Nanobody designs against a Paenibacillus DUF6953 family protein

The starting design was a nanobody (VHH) modelled against the C-terminal helix and neighbouring strands of a DUF6953 family protein from Paenibacillus. All structures and binding changes described here were predicted by computation, not observed in experiments.

Target sequence, possibly one domain of the protein: MNAKQVAMWLYNKVLDEEVVFQYHAVREIEEKFGEKFVYINKNGNKAINEKVTKAFREINVEGKVQWDALGYKWVLMLSDDEAEDLLKKL

Starting binder: QVQLQESGGGLVQAGGSLRLSCAVSGSTFGIRTLGWYRQAPGKQREFVASITSSGRTSYRDSVKGRFTISRDNAKNTVYLQMNSLKPEDTAVYYCNALYQGLVSPRSVTVYWGQGTQVTVSS

Numbering is sequential along each chain, not by an antibody scheme, and residues are the binder's unless marked as the target's. In CDR2, T52, S54, R56 and S58 faced an acidic patch of target D80, D81 and E84. T33, Y37, L98, V108, V110 and W112 covered the helix's hydrophobic face, target A83, L86, L87 and L90. R32 and Q100 hydrogen-bonded to the target backbone just before the helix, while L102 lay on the strands.

1. T33->V + S53->T + S58->A was predicted to improve binding and became the incumbent. V33 kept threonine's contacts with target A83 and L87, a nonpolar surface that probably suited a methyl better than a hydroxyl. T53 still only grazed target D80, and A58 rested against target E84 without the former hydrogen bond. Y37 gained hydrogen bonds to the target K88 and L90 backbone, and F47 met target L87. No edit could be credited alone.

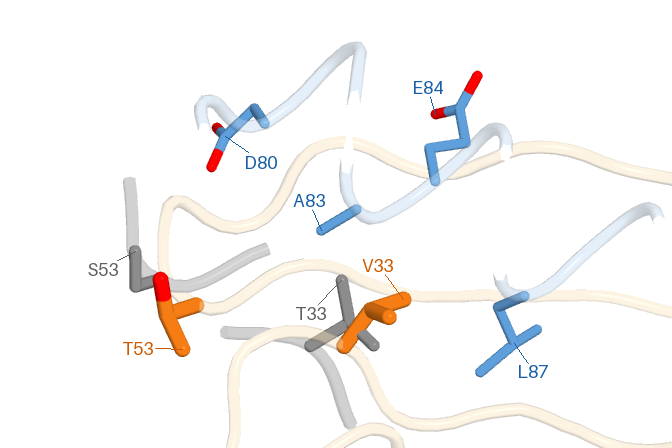
T33->V and S53->T, with old side chains gray and new ones orange, beside target D80, A83, E84 and L87 in blue. These views use one predicted model apiece and draw its polar contacts as dashes; the text counts only contacts that most of the models share.

2. R32->F + Q100->F + V108->M gave a poorer predicted binder. The pose shifted, and F32 held no lasting contact. F100 still lay against target M77 and L78, and M108 reached target L78 as well as L86. Neither phenylalanine could replace the hydrogen bonds to the target L76 and L78 backbone, which may have outweighed any added packing.

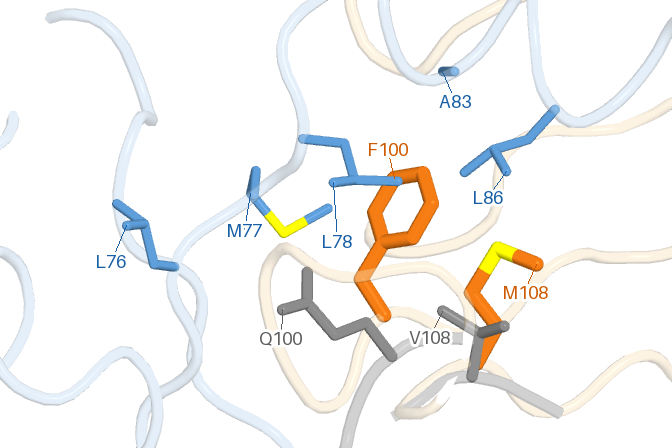
Q100->F and V108->M near target L76, M77, L78 and L86, with the old binder overlaid on the new pose.

3. S50->I + T52->G + L102->A was a large predicted loss. The design could not be placed reliably, leaving only the old contacts as clues. S50 had been marginal, but T52 had hydrogen-bonded to target D80, and L102 had covered target Q66, D68, V75 and M77. Trimming both plausibly loosened two separate parts of the interface.

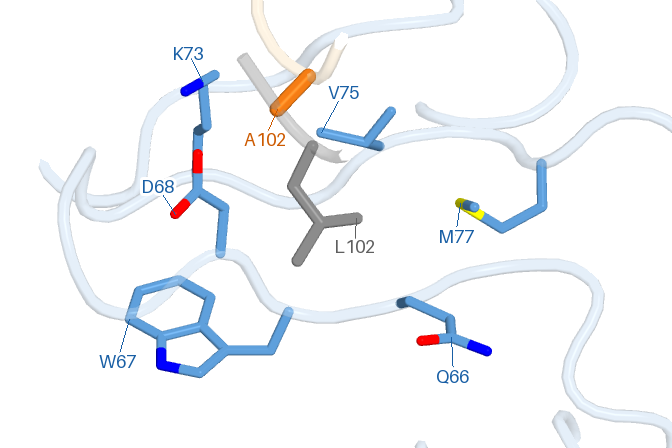
L102->A beside target Q66, D68, K73, V75 and M77.

4. R32->G + T52->K was expected to reduce affinity sharply, and no dependable pose emerged. Glycine removed the side chain that had touched target M77 and bonded to the target L78 backbone. Lysine complemented target D80 in charge, but may have been too long for threonine's place.

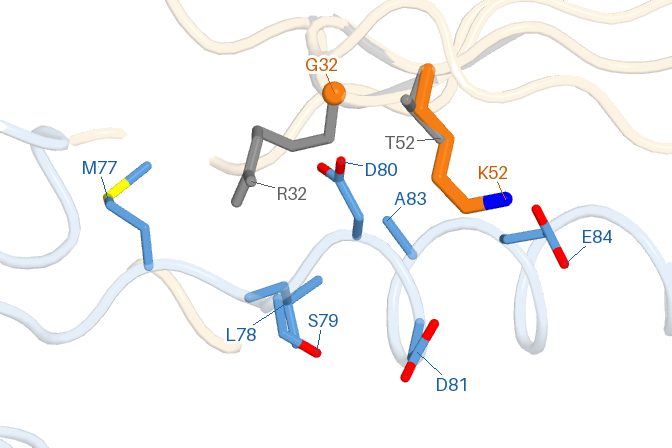
T52->K and R32->G, overlaid on the earlier pose, near target M77, L78, D80 and E84.

5. With R32->K + V33->T + S50->N + S54->R, predicted binding was greatly reduced. The binder's placement was uncertain. Lysine kept the charge of R32 but perhaps not its hydrogen-bonding geometry, T33 returned a hydroxyl to a nonpolar site, and arginine replaced the small serine that had bonded to target D80.

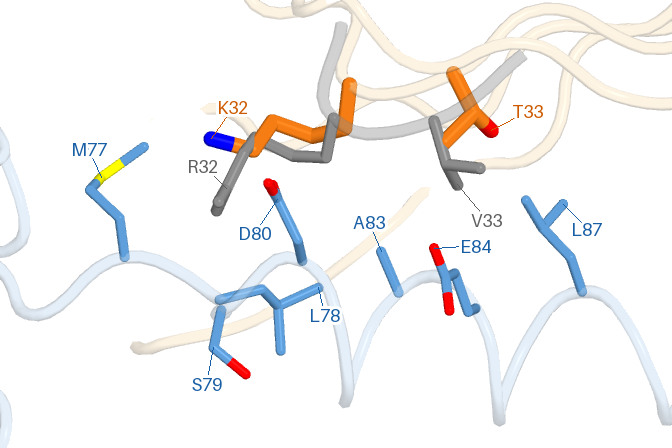
R32->K and V33->T near target L78, D80, A83 and L87.

6. S54->Y + A58->R + V103->H + P105->V was predicted to impair binding. Without a trustworthy pose, the new contacts were unknown. S54 and A58 had met target D80 and E84, where larger side chains might have crowded the helix. P105 had rested on target V19, while V103 had only skimmed target K73.

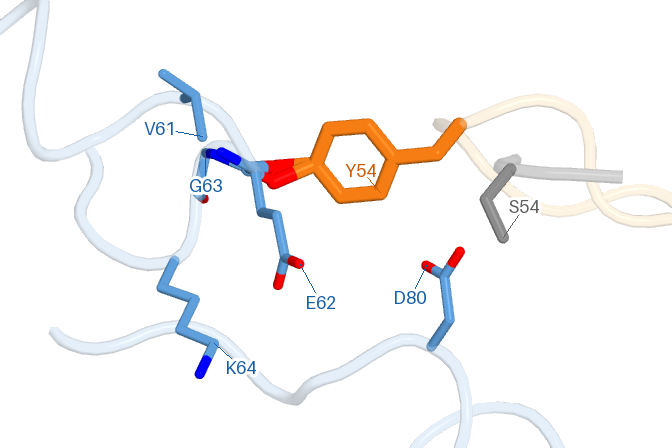
S54->Y with target V61, E62, G63, K64 and D80.

7. R32->H + T57->S + V110->L was a predicted loss, again with an unresolved pose. Histidine probably lacked arginine's reach to the target L78 backbone. T57 had been peripheral, but V110 had touched target L90, so its enlargement could also have mattered.

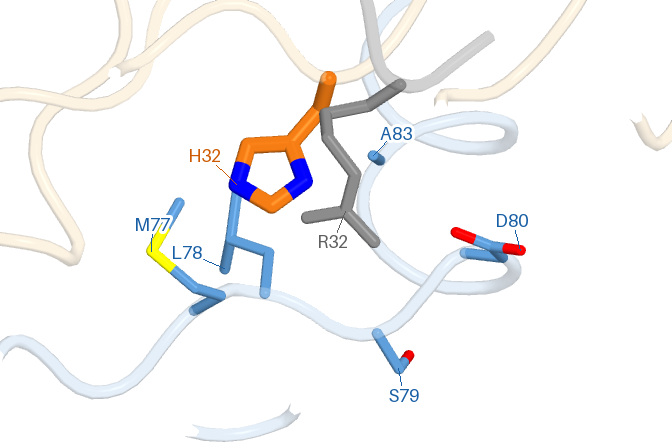
R32->H near target M77, L78, D80 and A83.

8. S54->Q + R56->V was expected to reduce affinity. Q54 touched target D80 without serine's hydrogen bond, and T52 lost its bond to the same carboxylate, although R32 gained a salt bridge there. V56 gave up arginine's salt bridges to target D81 and E84. Glutamine may have been too long to bond well, but the two edits were not separated.

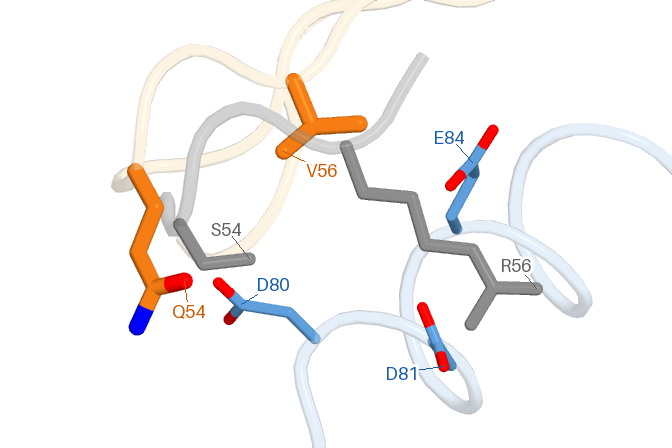
R56->V and S54->Q beside target D80, D81 and E84.

9. T57->W + R106->P made a poorer predicted binder that could not be positioned with confidence. R106 had formed salt bridges with target E18 and E82. Proline removed that charge and restricted the loop, a plausible cost, while the effect of tryptophan at the fringe of target E84 stayed unclear.

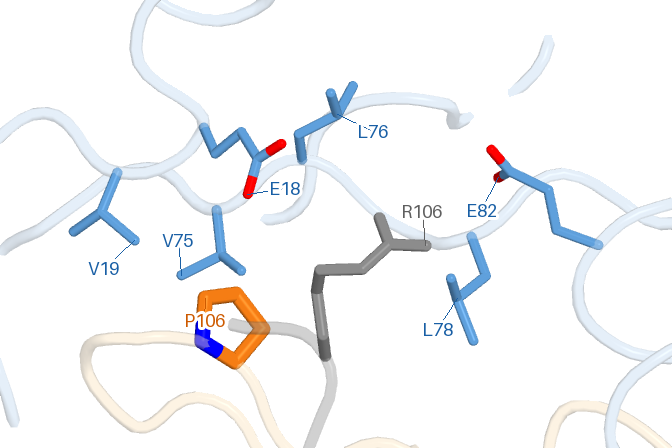
R106->P near target E18, V19, L78 and E82.

10. For T28->V + L102->G + V103->T, predicted binding was reduced. Position 28 had no stable contact before or after, and position 103 lost only a faint touch on target K73. G102 lost all of leucine's packing on the strands and its backbone hydrogen bond to target K73, making it the likeliest cause.

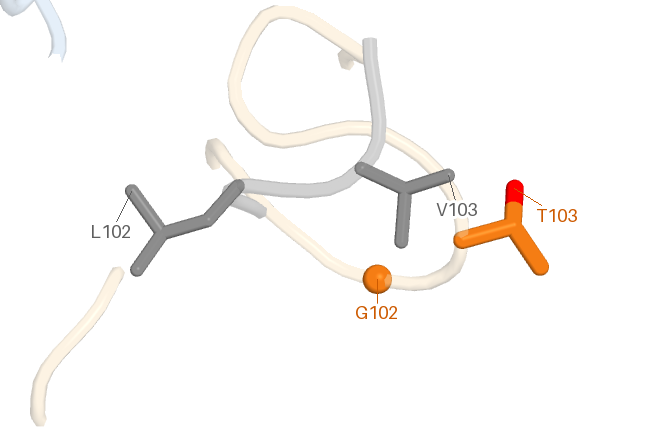
L102->G and V103->T, with the old binder overlaid on the new pose and no target residue near enough to draw.

11. T52->N + A58->R + P105->V was predicted to impair binding. N52 bonded to target E84 instead of D80, and V105 lay on target E18 instead of V19. R58 formed salt bridges with target E84 and D85 but came close to the positive target K88. That repulsion, with the loss of hydrogen bonds from S54 to target D80 and Q100 to target L76, may have outweighed the new pairings.

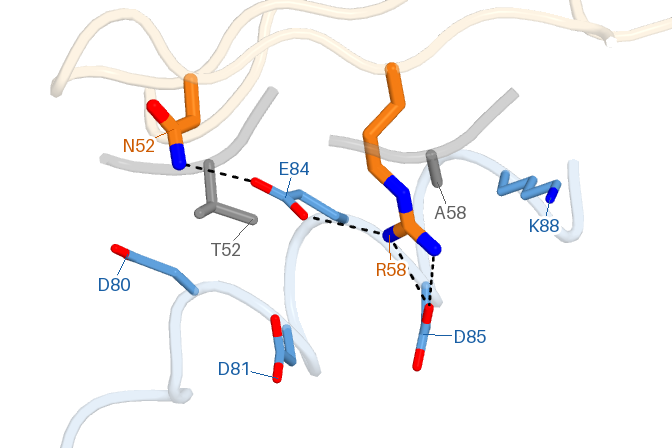
A58->R and T52->N beside target D80, E84, D85 and K88.

12. A58->K + L98->W left predicted binding essentially unchanged, and the incumbent stayed. K58 scarcely reached target E84, while W98 added target L90 to its contacts with L86 and L87. F29 gained packing on the strands, but V33 left target A83 and Y37 lost bonds to the helix backbone, so gains and losses apparently cancelled.

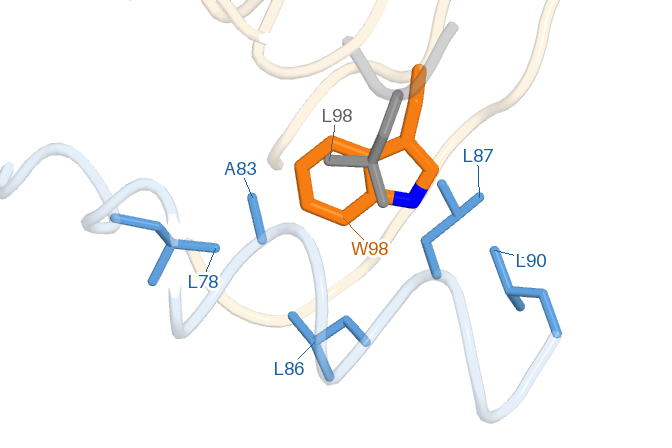
L98->W beside target A83, L86, L87 and L90.

13. S54->Y + T57->N + L98->M + Q100->Y produced a much poorer predicted binder with no credible pose. Tyrosines replaced two hydrogen-bonding residues, S54 at target D80 and Q100 at the target L76 and L78 backbone. Their bulky rings probably could not reproduce those bonds.

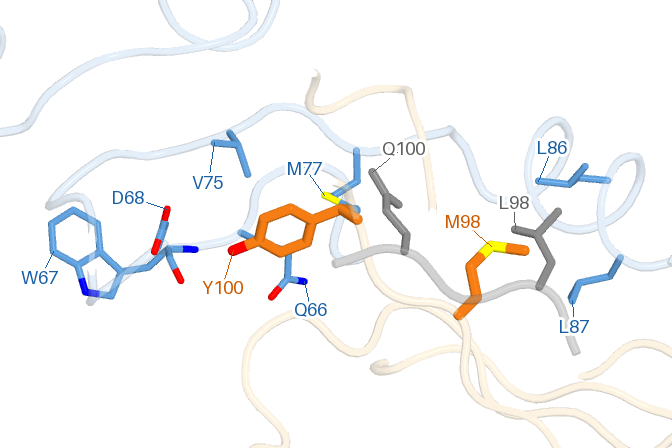
Q100->Y and L98->M with target Q66, D68, M77, L86 and L87.

14. S54->R + L98->Y was expected to reduce affinity greatly, and its pose was unreliable. L98 had lain against target L86 and L87, where a tyrosine hydroxyl might be costly to bury. Since tryptophan had been tolerated there, size alone seemed a weak explanation, and arginine in place of the compact S54 was also suspect.

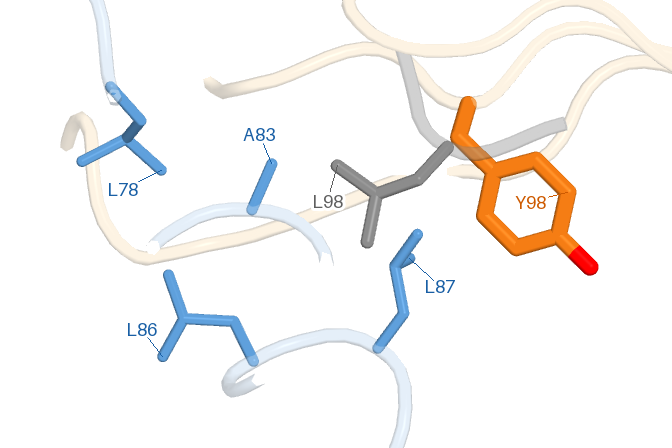
L98->Y near target L78, A83, L86 and L87.

15. R32->D + R56->F + N96->Q brought a large predicted loss and no settled placement. Aspartate reversed the charge near target D80 and could not donate arginine's bond to the target backbone, both plausible penalties. F56 could not keep the salt bridges to target D81 and E84, while N96 had hardly engaged the helix.

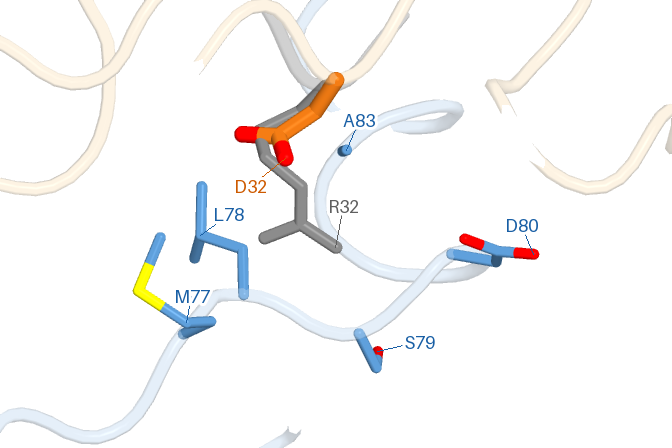
R32->D, overlaid on the earlier pose, near target M77, L78 and D80.

16. With S54->T + N96->Y + L98->S + L102->V, predicted binding was reduced. T54 kept the hydrogen bond to target D80, and Y96 settled against target L87. However, S98 lost target L86, V102 lost its hold on the strands, and Y37 gave up bonds to the helix backbone. Shortening the two leucines was the probable cost.

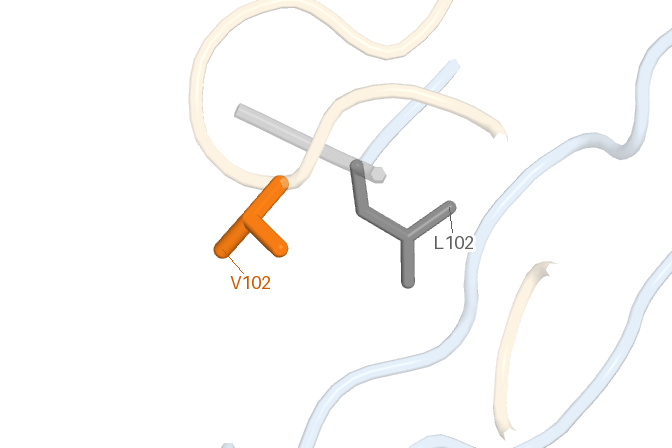
L102->V, with the old binder overlaid on the new pose and no target residue within drawing range.

17. S54->N + R56->D + V103->Q + P105->H was expected to enhance affinity and became the incumbent. Where proline had touched target V19, H105 lay against target E18, L76 and L78 and bonded to the L76 backbone. N54 kept the hydrogen bond to target D80, where T52 lost its contact and R32 gained a salt bridge. Q103 stayed marginal. D56 surrendered the salt bridges to target D81 and E84, so these were dispensable here, perhaps offset by the broader contact at position 105.

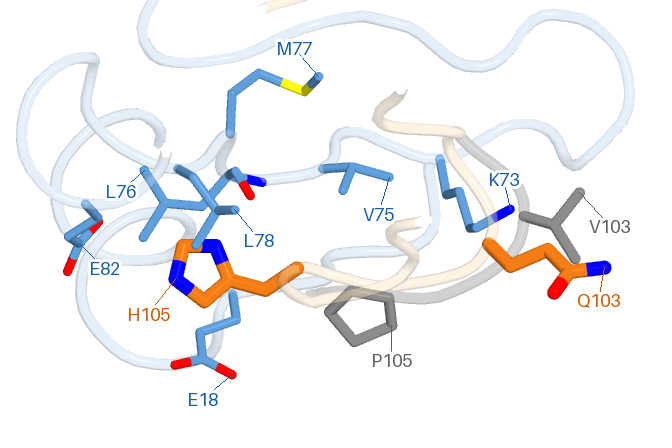
P105->H and V103->Q near target E18, K73, L76 and L78.

18. A58->R + N96->D was a predicted loss against the new incumbent. R58 exchanged packing on target K88 for salt bridges with target D81, E84 and D85. Meanwhile, D96 set a charge against the nonpolar target L87, F47 lost that leucine, Y37 lost its bond to target L90, and D56 approached the like-charged target E84. Together these probably cost more than the bridges returned.

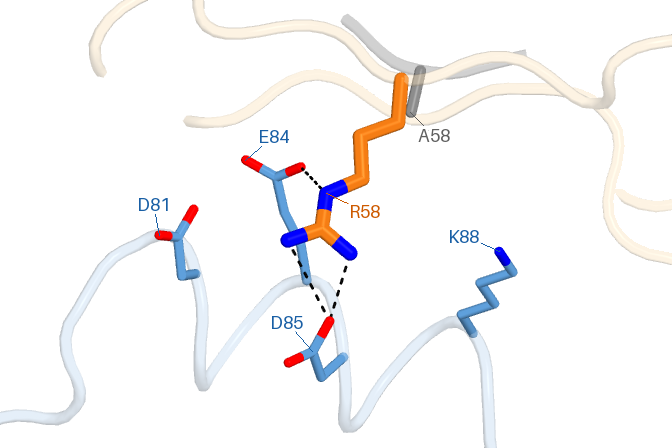
A58->R beside target D81, E84, D85 and K88.

19. T52->V + H105->R gave a better predicted binder and was kept. V52 sat against target D80 and E84, which threonine had by then only brushed. R105 lost histidine's backbone hydrogen bond but retained its packing, adding target M77 and a salt bridge with target E82. Arginine's long stem and charged tip seemed suited to this nonpolar patch edged with acids, though either edit could have supplied the gain.

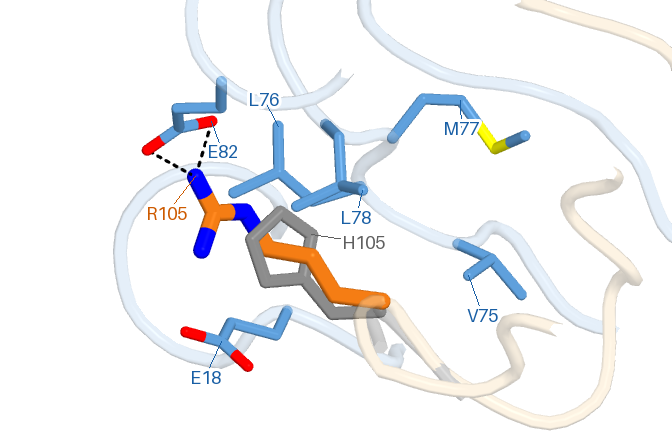
H105->R beside target E18, L76, M77, L78 and E82.

Design 19 was the best overall, a far better predicted binder than the start, with moderate confidence in its modelled interface. It carried T33->V + T52->V + S53->T + S54->N + R56->D + S58->A + V103->Q + P105->R.

Final binder: QVQLQESGGGLVQAGGSLRLSCAVSGSTFGIRVLGWYRQAPGKQREFVASIVTNGDTAYRDSVKGRFTISRDNAKNTVYLQMNSLKPEDTAVYYCNALYQGLQSRRSVTVYWGQGTQVTVSS

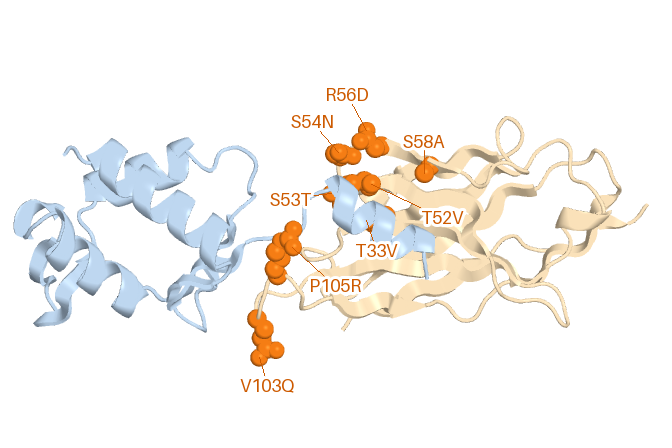
The whole final complex, with the target pale blue, the binder pale orange and side chains differing from the start as orange spheres.

Because edits always came in groups, preferences at single positions remained inferences. On the target helix, the predictions favored nonpolar cover of A83, L86, L87 and L90 by binder V33, F47, L98, V110 and W112, with Y37 bonding to the helix's end. Beside it, they favored R32 and Q100 as donors to the target L78 backbone, a full-length leucine at 102 on the strands, and arginines at 105 and 106 facing target E82 and E18. Around target D80, they favored a compact residue at 52 and a short hydrogen-bond donor at 54.

The predictions disfavored every design that replaced R32, put an aromatic ring at 100, shortened L102, or placed a long or bulky residue at 54. Positive charge near the acidic patch was not enough: designs with lysine at 52 or arginine at 54 or 58 were all poorer predicted binders, even where new salt bridges formed.